The binder, a nanobody, covers a patch of strands and loops on mouse B box and SPRY domain-containing protein (Bspry). This surface mixes aromatic and small nonpolar side chains with acidic and basic ones.

Target sequence: SPLLTQLWAASVLGSLSGVEEVLIDERTVSPLLHLSEDRRTLTFIAKKSKVCSDEPERFDHWPNALAATAFQTGLHAWIVNVKHSCAYKVGVASDQLPRKGSGNDCRLGHNAFSWVFSRYDQEFCFSHNGYHEPLPLLRCPAQLGMLLDLQAGELVFYEPASGTVLHIHRASFPQVLFPVFAVADQLISIVRGPLAT

Starting nanobody: EVQLVESGGGLVQPGGSLRLSCAASGFTFSSYAMSWVRQAPGKGLEWIGYIYSGGSTYYNPSLKSLVTISRDNSKNTLYLQMNSLRAEDTATYYCARDTGEWYDSSPEYFDYWGQGTTVTVSS

The two are predicted to dock like this:
């Protein structure tokens, strides 16, 4: 239930003293995006005006990027500042997520390899494998937290300021998962992890 | 009932400017992204750009220097300002309510369309 999940998230976050440091893997970043020097901020540049290296890992159509760190076991949390964007997706993706092409197999939430909380203007959804679950949020979150428990098979989306759980997805996740991002309006920024790790 | 009504079209000389309007009714205009699309005689649809409810705009790169999209949510009105018009800008211009991802620019993501307003650029 949402209440039990809120109590669990609050307990876990309190014991972790914060969240993990997550950085974007430049080799994966779509040409539609600019990645900041500290590898935390993705800015949508609306056209392929940037010449990027031809990496096998680079998304070439959808404005996606992956984090550099993969998760295989355990409990992981990270936070994204989303206050400046009305069009984004954040979540996790399998290493099997295809990178090339305009098809749904590379479009986050429209395939079996990606699990995302998405915003398109005033509409919010959780999406996986082409199934889109509307999330009736009353307010647009400024920050979005993700909590991944690979042992329990849970992916939790929460609002850090209030501790409110926005969505829980339970699944048998593949062995290797990366934080995944897409931005289609302005920018999103990964919040720096705590100093006392 | 959702309605979108374009106005402001007409004859304009090359190098001229024109401002198109799209009056929206039957829905909460301030909650939706909106697009402008045009169709030149005998040609396919060409996406011009779109604007999110909060005002962020994105444009077809080939048209970015010619157009500015704006909205007045208090008047339920979408605008397209066009400058330095050329003969190839002769087209029927449509506003549309956009339900897809912003950069996909695919017409299947526009659930309601206006009837269009015609702009003719001729000396």
């Amino acid at each position: 239930s949402p209440l039990l999940t809120q109590l669990w998230a609050a307990s876990v976050l309190g014991s972790l003293s914060g969240v993990e440091e997550v950085l974007i893997d430049e080799r994966t970043v779509s040409p539609l995006l600019h990645l900041s020097e500290d590898r935390r901020t993705l800015t949508f540049i609306a056209k392929k005006s940037k010449v990027c290296s031809d990496e096998p890992e680079r998304f070439d159509h959808w404005p996606n990027a992956l984090a550099a760190t993969a998760f295989q076991t355990g409990l992981h949390a990270w936070i994204v500042n989303v206050k400046h964007s009305c069009a984004y997706k954040v979540g996790v993706a399998s290493d099997q997520l295809p990178r090339k092409g305009s098809g749904n197999d590379c479009r986050l939430g429209h395939n079996a390899f990606s699990w995302v909380f998405s915003r398109y203007d005033q509409e919010f959804c959780f999406s996986h494998n082409g199934y889109h679950e509307p999330l009736p949020l009353l307010r647009c979150p400024a920050q979005l937290g993700m909590l991944l428990d690979l042992q329990a098979g849970e992916l939790v989306f929460y609002e850090p300021a209030s501790g409110t759980v926005l969505h829980i997805h339970r699944a048998s996740f593949p062995q290797v998962l990366f934080p995944v991002f897409a931005v289609a309006d302005q920018l999103i920024s990964i919040v720096r992890g705590p100093l006392a790790t | 009932e959702v309605q979108l009504v374009e106005s402001g079209g007409g004859l304009v000389q090359p190098g001229g400017s024109l401002r198109l309007s799209c009056a929206a009714s039957g829905f909460t205009f301030s909650s939706y992204a909106m697009s402008w699309v045009r169709q030149a005689p005998g040609k396919g649809l060409e996406w011009i750009g779109y604007i999110y409810s909060g005002g962020s705009t994105y444009y077809n790169p080939s048209l970015k220097s010619l157009v500015t999209i704006s909205r007045d949510n208090s008047k339920n009105t979408l605008y397209l300002q066009m400058n330095s018009l050329r003969a190839e800008d002769t087209a029927t211009y449509y506003c549309a309510r956009d339900t897809g991802e912003w950069y996909d620019s695919s017409p299947e993501y526009f659930d309601y369309w206006g009837q269009g307003t015609t702009v003719t650029v001729s000396s």

All structures and binding outcomes here are computed predictions, not measurements. Numbering runs sequentially along each chain, without an antibody scheme. Every mutation is made in the binder, on the best design so far, called the template.

## Trial 1: Y52L, D98L, W102M

Binder Y52, in CDR2, lies against target C86, A87, Y120, D121 and D185. In CDR3, D98 hydrogen-bonds to target Y120, and W102 rests on target P63, Y120 and A184. In comparison to the template, the binder carrying Y52L, D98L and W102M shows a predicted loss of affinity and is dropped.

No reliable pose emerges. Losing two aromatic side chains and a polar partner around target Y120 may be responsible, though their effects cannot be separated.

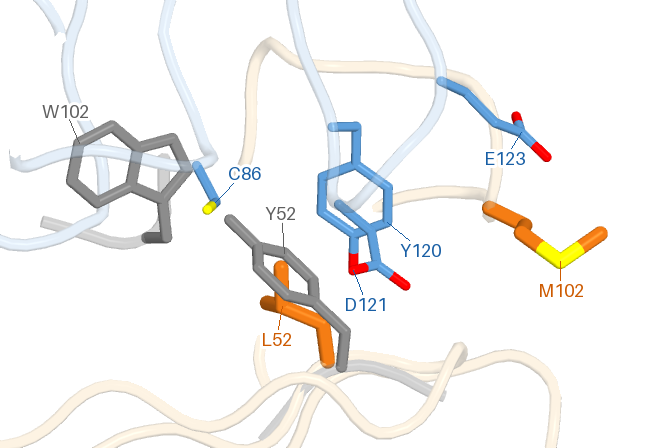
W102M and Y52L near target C86, Y120, D121 and E123, with the old binder overlaid on the new pose, old side chains gray, new ones orange and target residues blue. The close-ups each come from a single predicted structure, whose polar contacts are dashed; the description keeps to bonds found in a majority of the models.

## Trial 2: S31R, Y50R, T99R

Arginine replaces three residues that make only glancing contact: S31 with target D121 and Q122, Y50 with target A184, and T99 with target Y120. The binder bearing these mutations is predicted to engage the target far more tightly than the template does, and takes its place.

R31 hydrogen-bonds to target Q122, R50 lies against and hydrogen-bonds to target Y120, and R99 forms a salt bridge with target E123. Binder Y52 and Y58 give up hydrogen bonds. Long, positive side chains probably suit this acidic stretch, but no single arginine can take the credit.

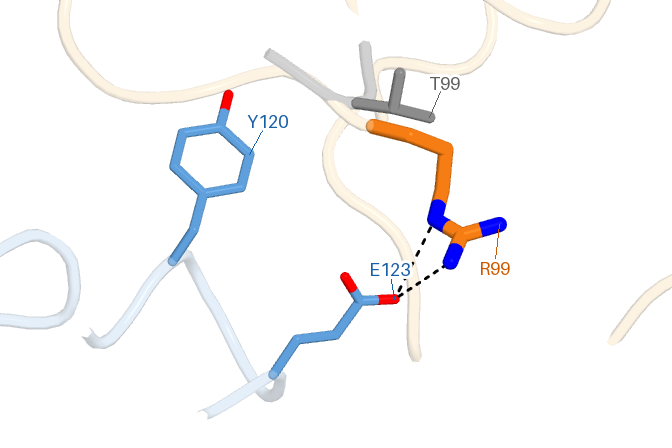
T99R with target Y120 and E123.

## Trial 3: A33S, S56N, R99T

Binder A33 sits against target D121 and bonds to it through the backbone, S56 hydrogen-bonds to target D185, and R99 pairs with target E123. The A33S, S56N, R99T form is predicted to grip the target far less tightly, so the template stays.

Its placement is uncertain. Threonine cannot make the salt bridge, which is a plausible cause, but the other mutations may contribute.

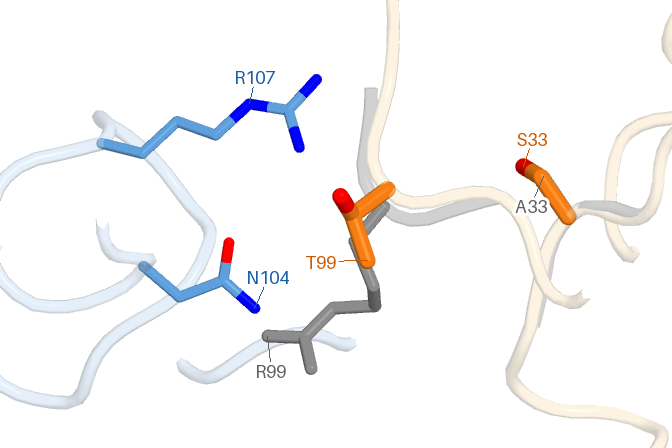
R99T and A33S with target N104 and R107, the old binder overlaid on the new pose.

## Trial 4: P107T

Binder P107, in CDR3, has no lasting contact with the target. Judged against the template, the P107T variant's predicted hold is neither firmer nor looser, and proline is kept.

Threonine finds no steady partner either, and the result suggests that the loop does not need proline's rigidity here.

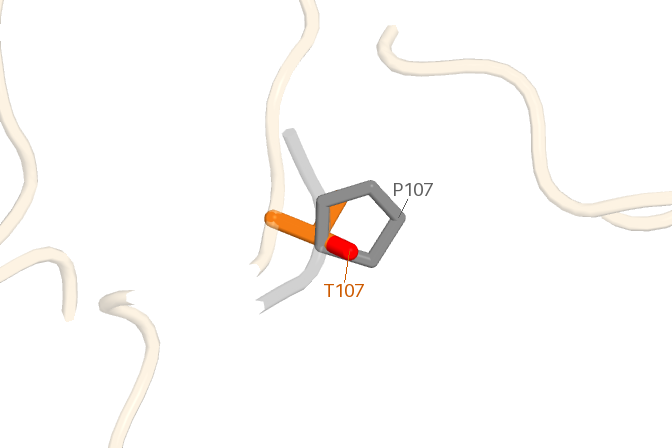
P107T, with no target residue close enough to draw.

## Trial 5: D104P

Binder D104 forms a salt bridge with target R107. In comparison to the template, the binder carrying D104P shows essentially no change in predicted affinity and is not adopted.

Proline only grazes target L32, A46, H61 and P63. The pose shifts, bringing binder W47 against target A46 and breaking the bond from binder A33 to target D121. The salt bridge may be dispensable, or the new contacts may offset its loss.

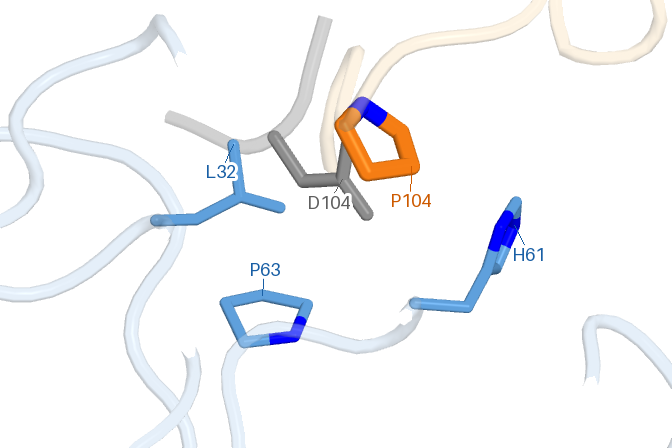
D104P with target L32, H61 and P63, the old binder overlaid on the new pose.

## Trial 6: A33R

A33R puts a long, positive side chain where a CDR1 alanine nestles against target D121. The binder bearing it is predicted to engage the target far less tightly than the template does, so alanine stays.

There is no trustworthy pose to inspect. Although the nearby acids could attract arginine, there is probably too little room for it.

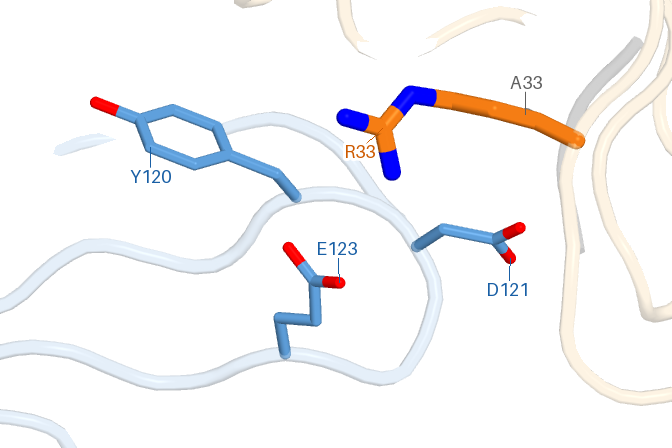
A33R with target Y120, D121 and E123.

## Trial 7: Y58W, R99T

Binder Y58 rests on target F44 and A46, while R99 pairs with target E123. The Y58W, R99T form is predicted to grip the target far less tightly and is discarded.

The binder again lacks a dependable pose. Both variants containing R99T fare badly, which points toward the salt bridge, but neither isolates it, and tryptophan's bulk could also matter.

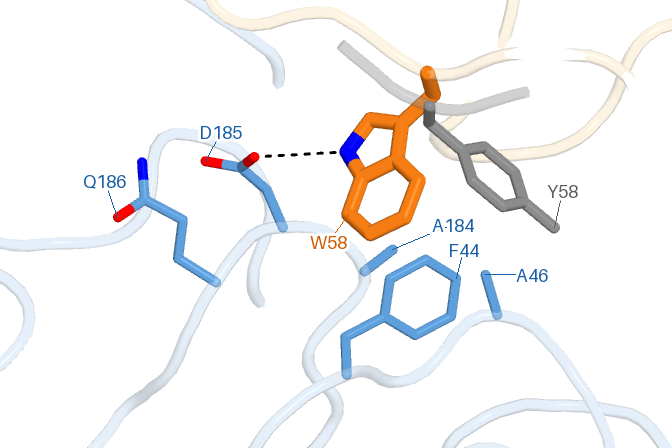
Y58W with target F44, A46, A184, D185 and Q186.

## Trial 8: G100E, E101G

This pair moves a glutamate one place along CDR3. Binder G100 only brushes target Y120, whereas E101 forms salt bridges with target K89 and R107 and hydrogen-bonds to target H110. Judged against the template, the variant's predicted hold is firmer, and both mutations are carried forward.

E100 takes over the bridge to target K89, lies against target Y120 and bonds through its backbone to target R107. The G101 backbone bonds to target Y120, and binder Y52 and Y58 regain hydrogen bonds. The swap may seat the loop better while keeping an acid beside the basic patch.

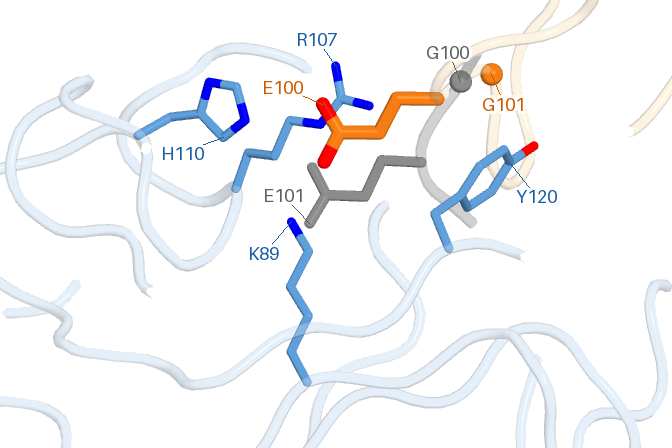
E101G and G100E with target K89, R107, H110 and Y120, the old binder overlaid on the new pose.

## Trial 9: Y32K, W102M

Binder Y32 scarcely reaches target D121, while W102 sits among target P63, Y88, K89, Y120, A182, V183 and A184. In comparison to the template, the binder carrying Y32K and W102M shows a predicted loss of affinity and is set aside.

K32 gains a salt bridge with target E123, but M102 lies only against target W62. Methionine probably cannot fill the pocket as the broad indole ring does. This fits trial 1, although W102M has company in both cases.

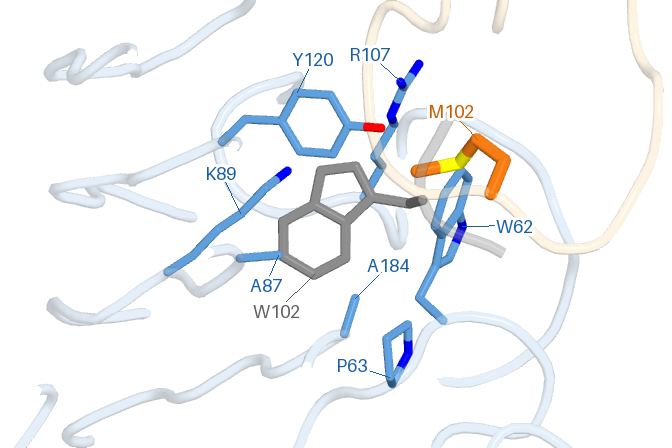
W102M with target W62, P63, A87, K89, R107, Y120 and A184.

## Trial 10: K64E, E100G, G101E

Binder K64, in the framework, has no steady target contact. The other two mutations undo the swap that set E100 against target K89, R107 and Y120, and G101 against target Y120. The binder bearing all three is predicted to engage the target slightly more tightly, and becomes the template.

E101 recovers its links to target K89, R107 and H110. Only K64E distinguishes this design from that of trial 2, so it appears helpful, though the contacts do not explain why.

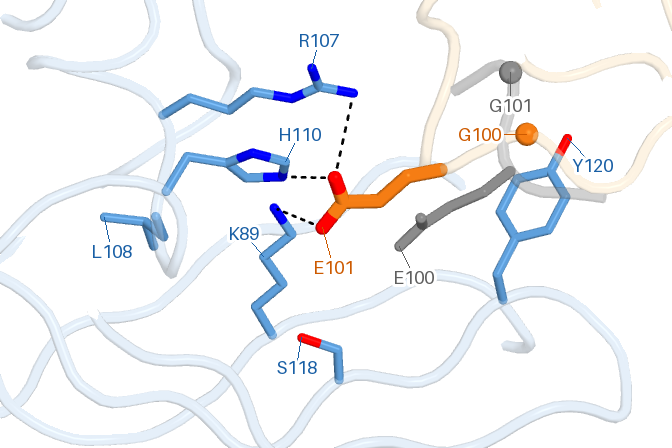
G101E and E100G with target K89, R107, L108, H110, S118 and Y120, the old binder overlaid on the new pose.

## Trial 11: G100E, Y103L, D104Y

Binder G100 skims target Y120, Y103 leans on target L32, and D104 rests on target W62. The G100E, Y103L, D104Y form is predicted to grip the target far less tightly, leaving the template unchanged.

E100 bridges to target K89 and R107, L103 meets target L32, F44 and A46, and Y104 meets target H61. However, binder R50 and D98 lose their hydrogen bonds to target Y120, and binder R99 loses its salt bridge. The new contacts seem to displace more valuable ones.

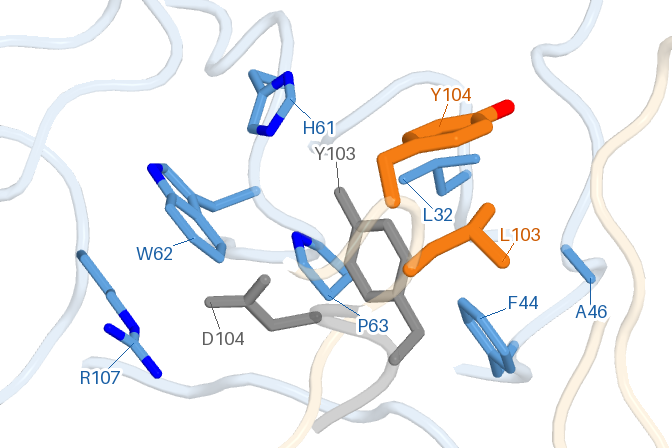
Y103L and D104Y with target L32, F44, A46, H61, W62, P63 and R107.

## Trial 12: S53N

Binder S53 hydrogen-bonds to target D121 and Q122, and its backbone also bonds to that aspartate. Judged against the template, the S53N variant's predicted hold is far looser, so serine remains.

No convincing pose is found. Asparagine can also form hydrogen bonds, so serine's small size and precise geometry are probably what count.

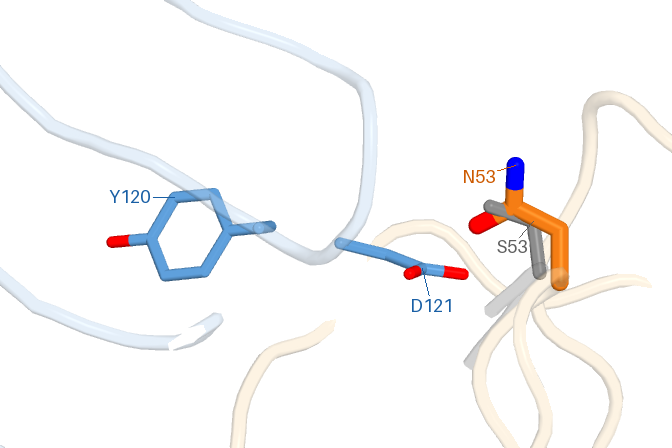
S53N with target Y120 and D121, the old binder overlaid on the new pose.

## Trial 13: Y32W, S56N, R97K

Binder Y32 lightly touches target D121, S56 bonds to target D185, and R97 has no steady target partner. In comparison to the template, the binder carrying Y32W, S56N and R97K shows a predicted loss of affinity and is not kept.

N56 preserves the bond, and K97 stays out of steady contact. W32 settles against target E123, which loses its salt bridge to binder R99. Competition for that glutamate is one possible explanation.

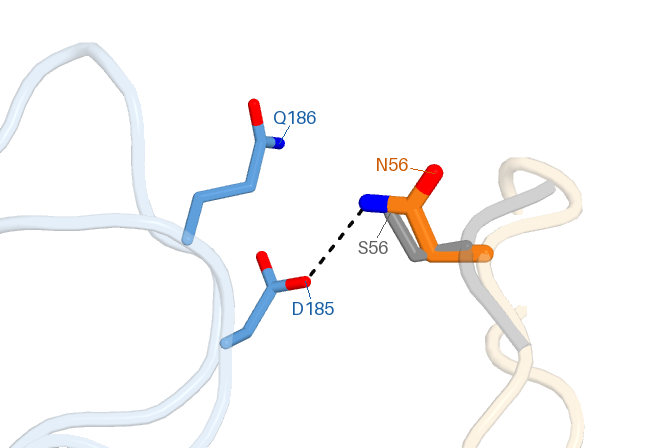
S56N with target D185 and Q186.

## Trial 14: S56N, G100E

Binder S56 bonds to target D185, and G100 just reaches target Y120. The binder bearing S56N and G100E is predicted to engage the target far less tightly than the template does, and is rejected.

The pose shifts: N56 lies against target C86, E100 finds no charged partner, and binder A33, R50 and Y52 lose contacts with target D121 or Y120. As in trial 11, adjacent glutamates at 100 and 101 may unsettle CDR3, though S56N could share the blame.

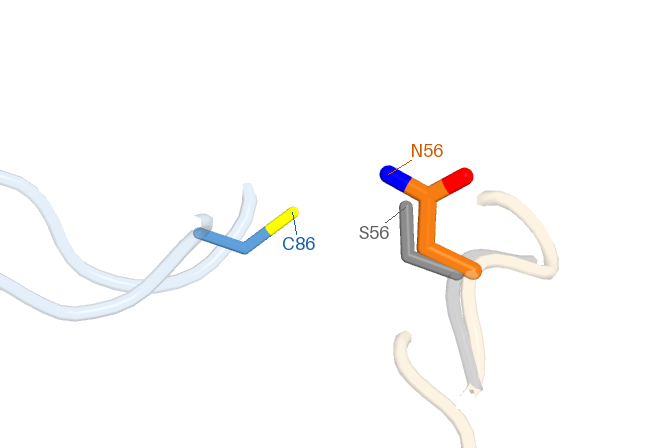
S56N with target C86, the old binder overlaid on the new pose.

## The final design

The best design comes from trial 10 and carries S31R, Y50R, K64E and T99R. It is predicted to bind far better than the starting nanobody, with moderate confidence in the modelled interface.

Final sequence: EVQLVESGGGLVQPGGSLRLSCAASGFTFSRYAMSWVRQAPGKGLEWIGRIYSGGSTYYNPSLESLVTISRDNSKNTLYLQMNSLRAEDTATYYCARDRGEWYDSSPEYFDYWGQGTTVTVSS

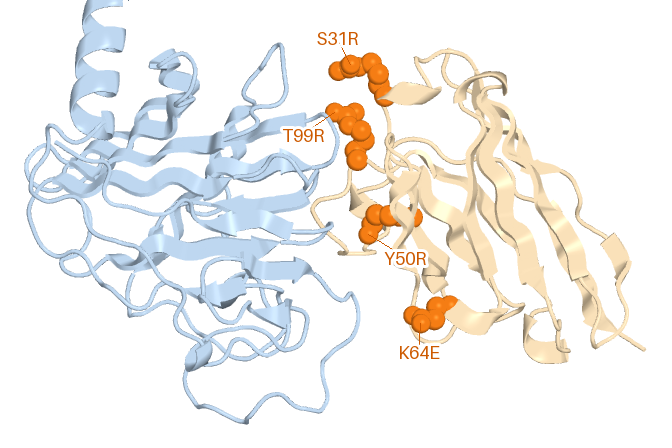
The whole final complex, with the target pale blue, the binder pale orange and side chains that differ from the start as orange spheres.

## What this target wants

The predictions favor small binder residues beside target D121: alanine at 33 and serine at 53, each supported by a single-mutation trial. Around them, arginines at 31, 50 and 99 are favored as a group, with R50 bonding to target Y120 and R99 pairing with target E123.

They also favor tryptophan at binder position 102 in the largely nonpolar pocket, and one glutamate at 100 or 101, with glycine at the other, facing target K89 and R107. Binder Y52, S56 and Y58 supply rings and hydroxyls around target D185, and binder D98 bonds to target Y120, though none is tested alone. Glutamate at framework position 64 appears useful, and positions 104 and 107 each tolerate a substitution.

The clearest changes to avoid are larger side chains at binder positions 33 and 53. With less certainty, the predictions also disfavor methionine at 102, asparagine at 56, glutamates at both 100 and 101, and new contacts that cost R99 its salt bridge.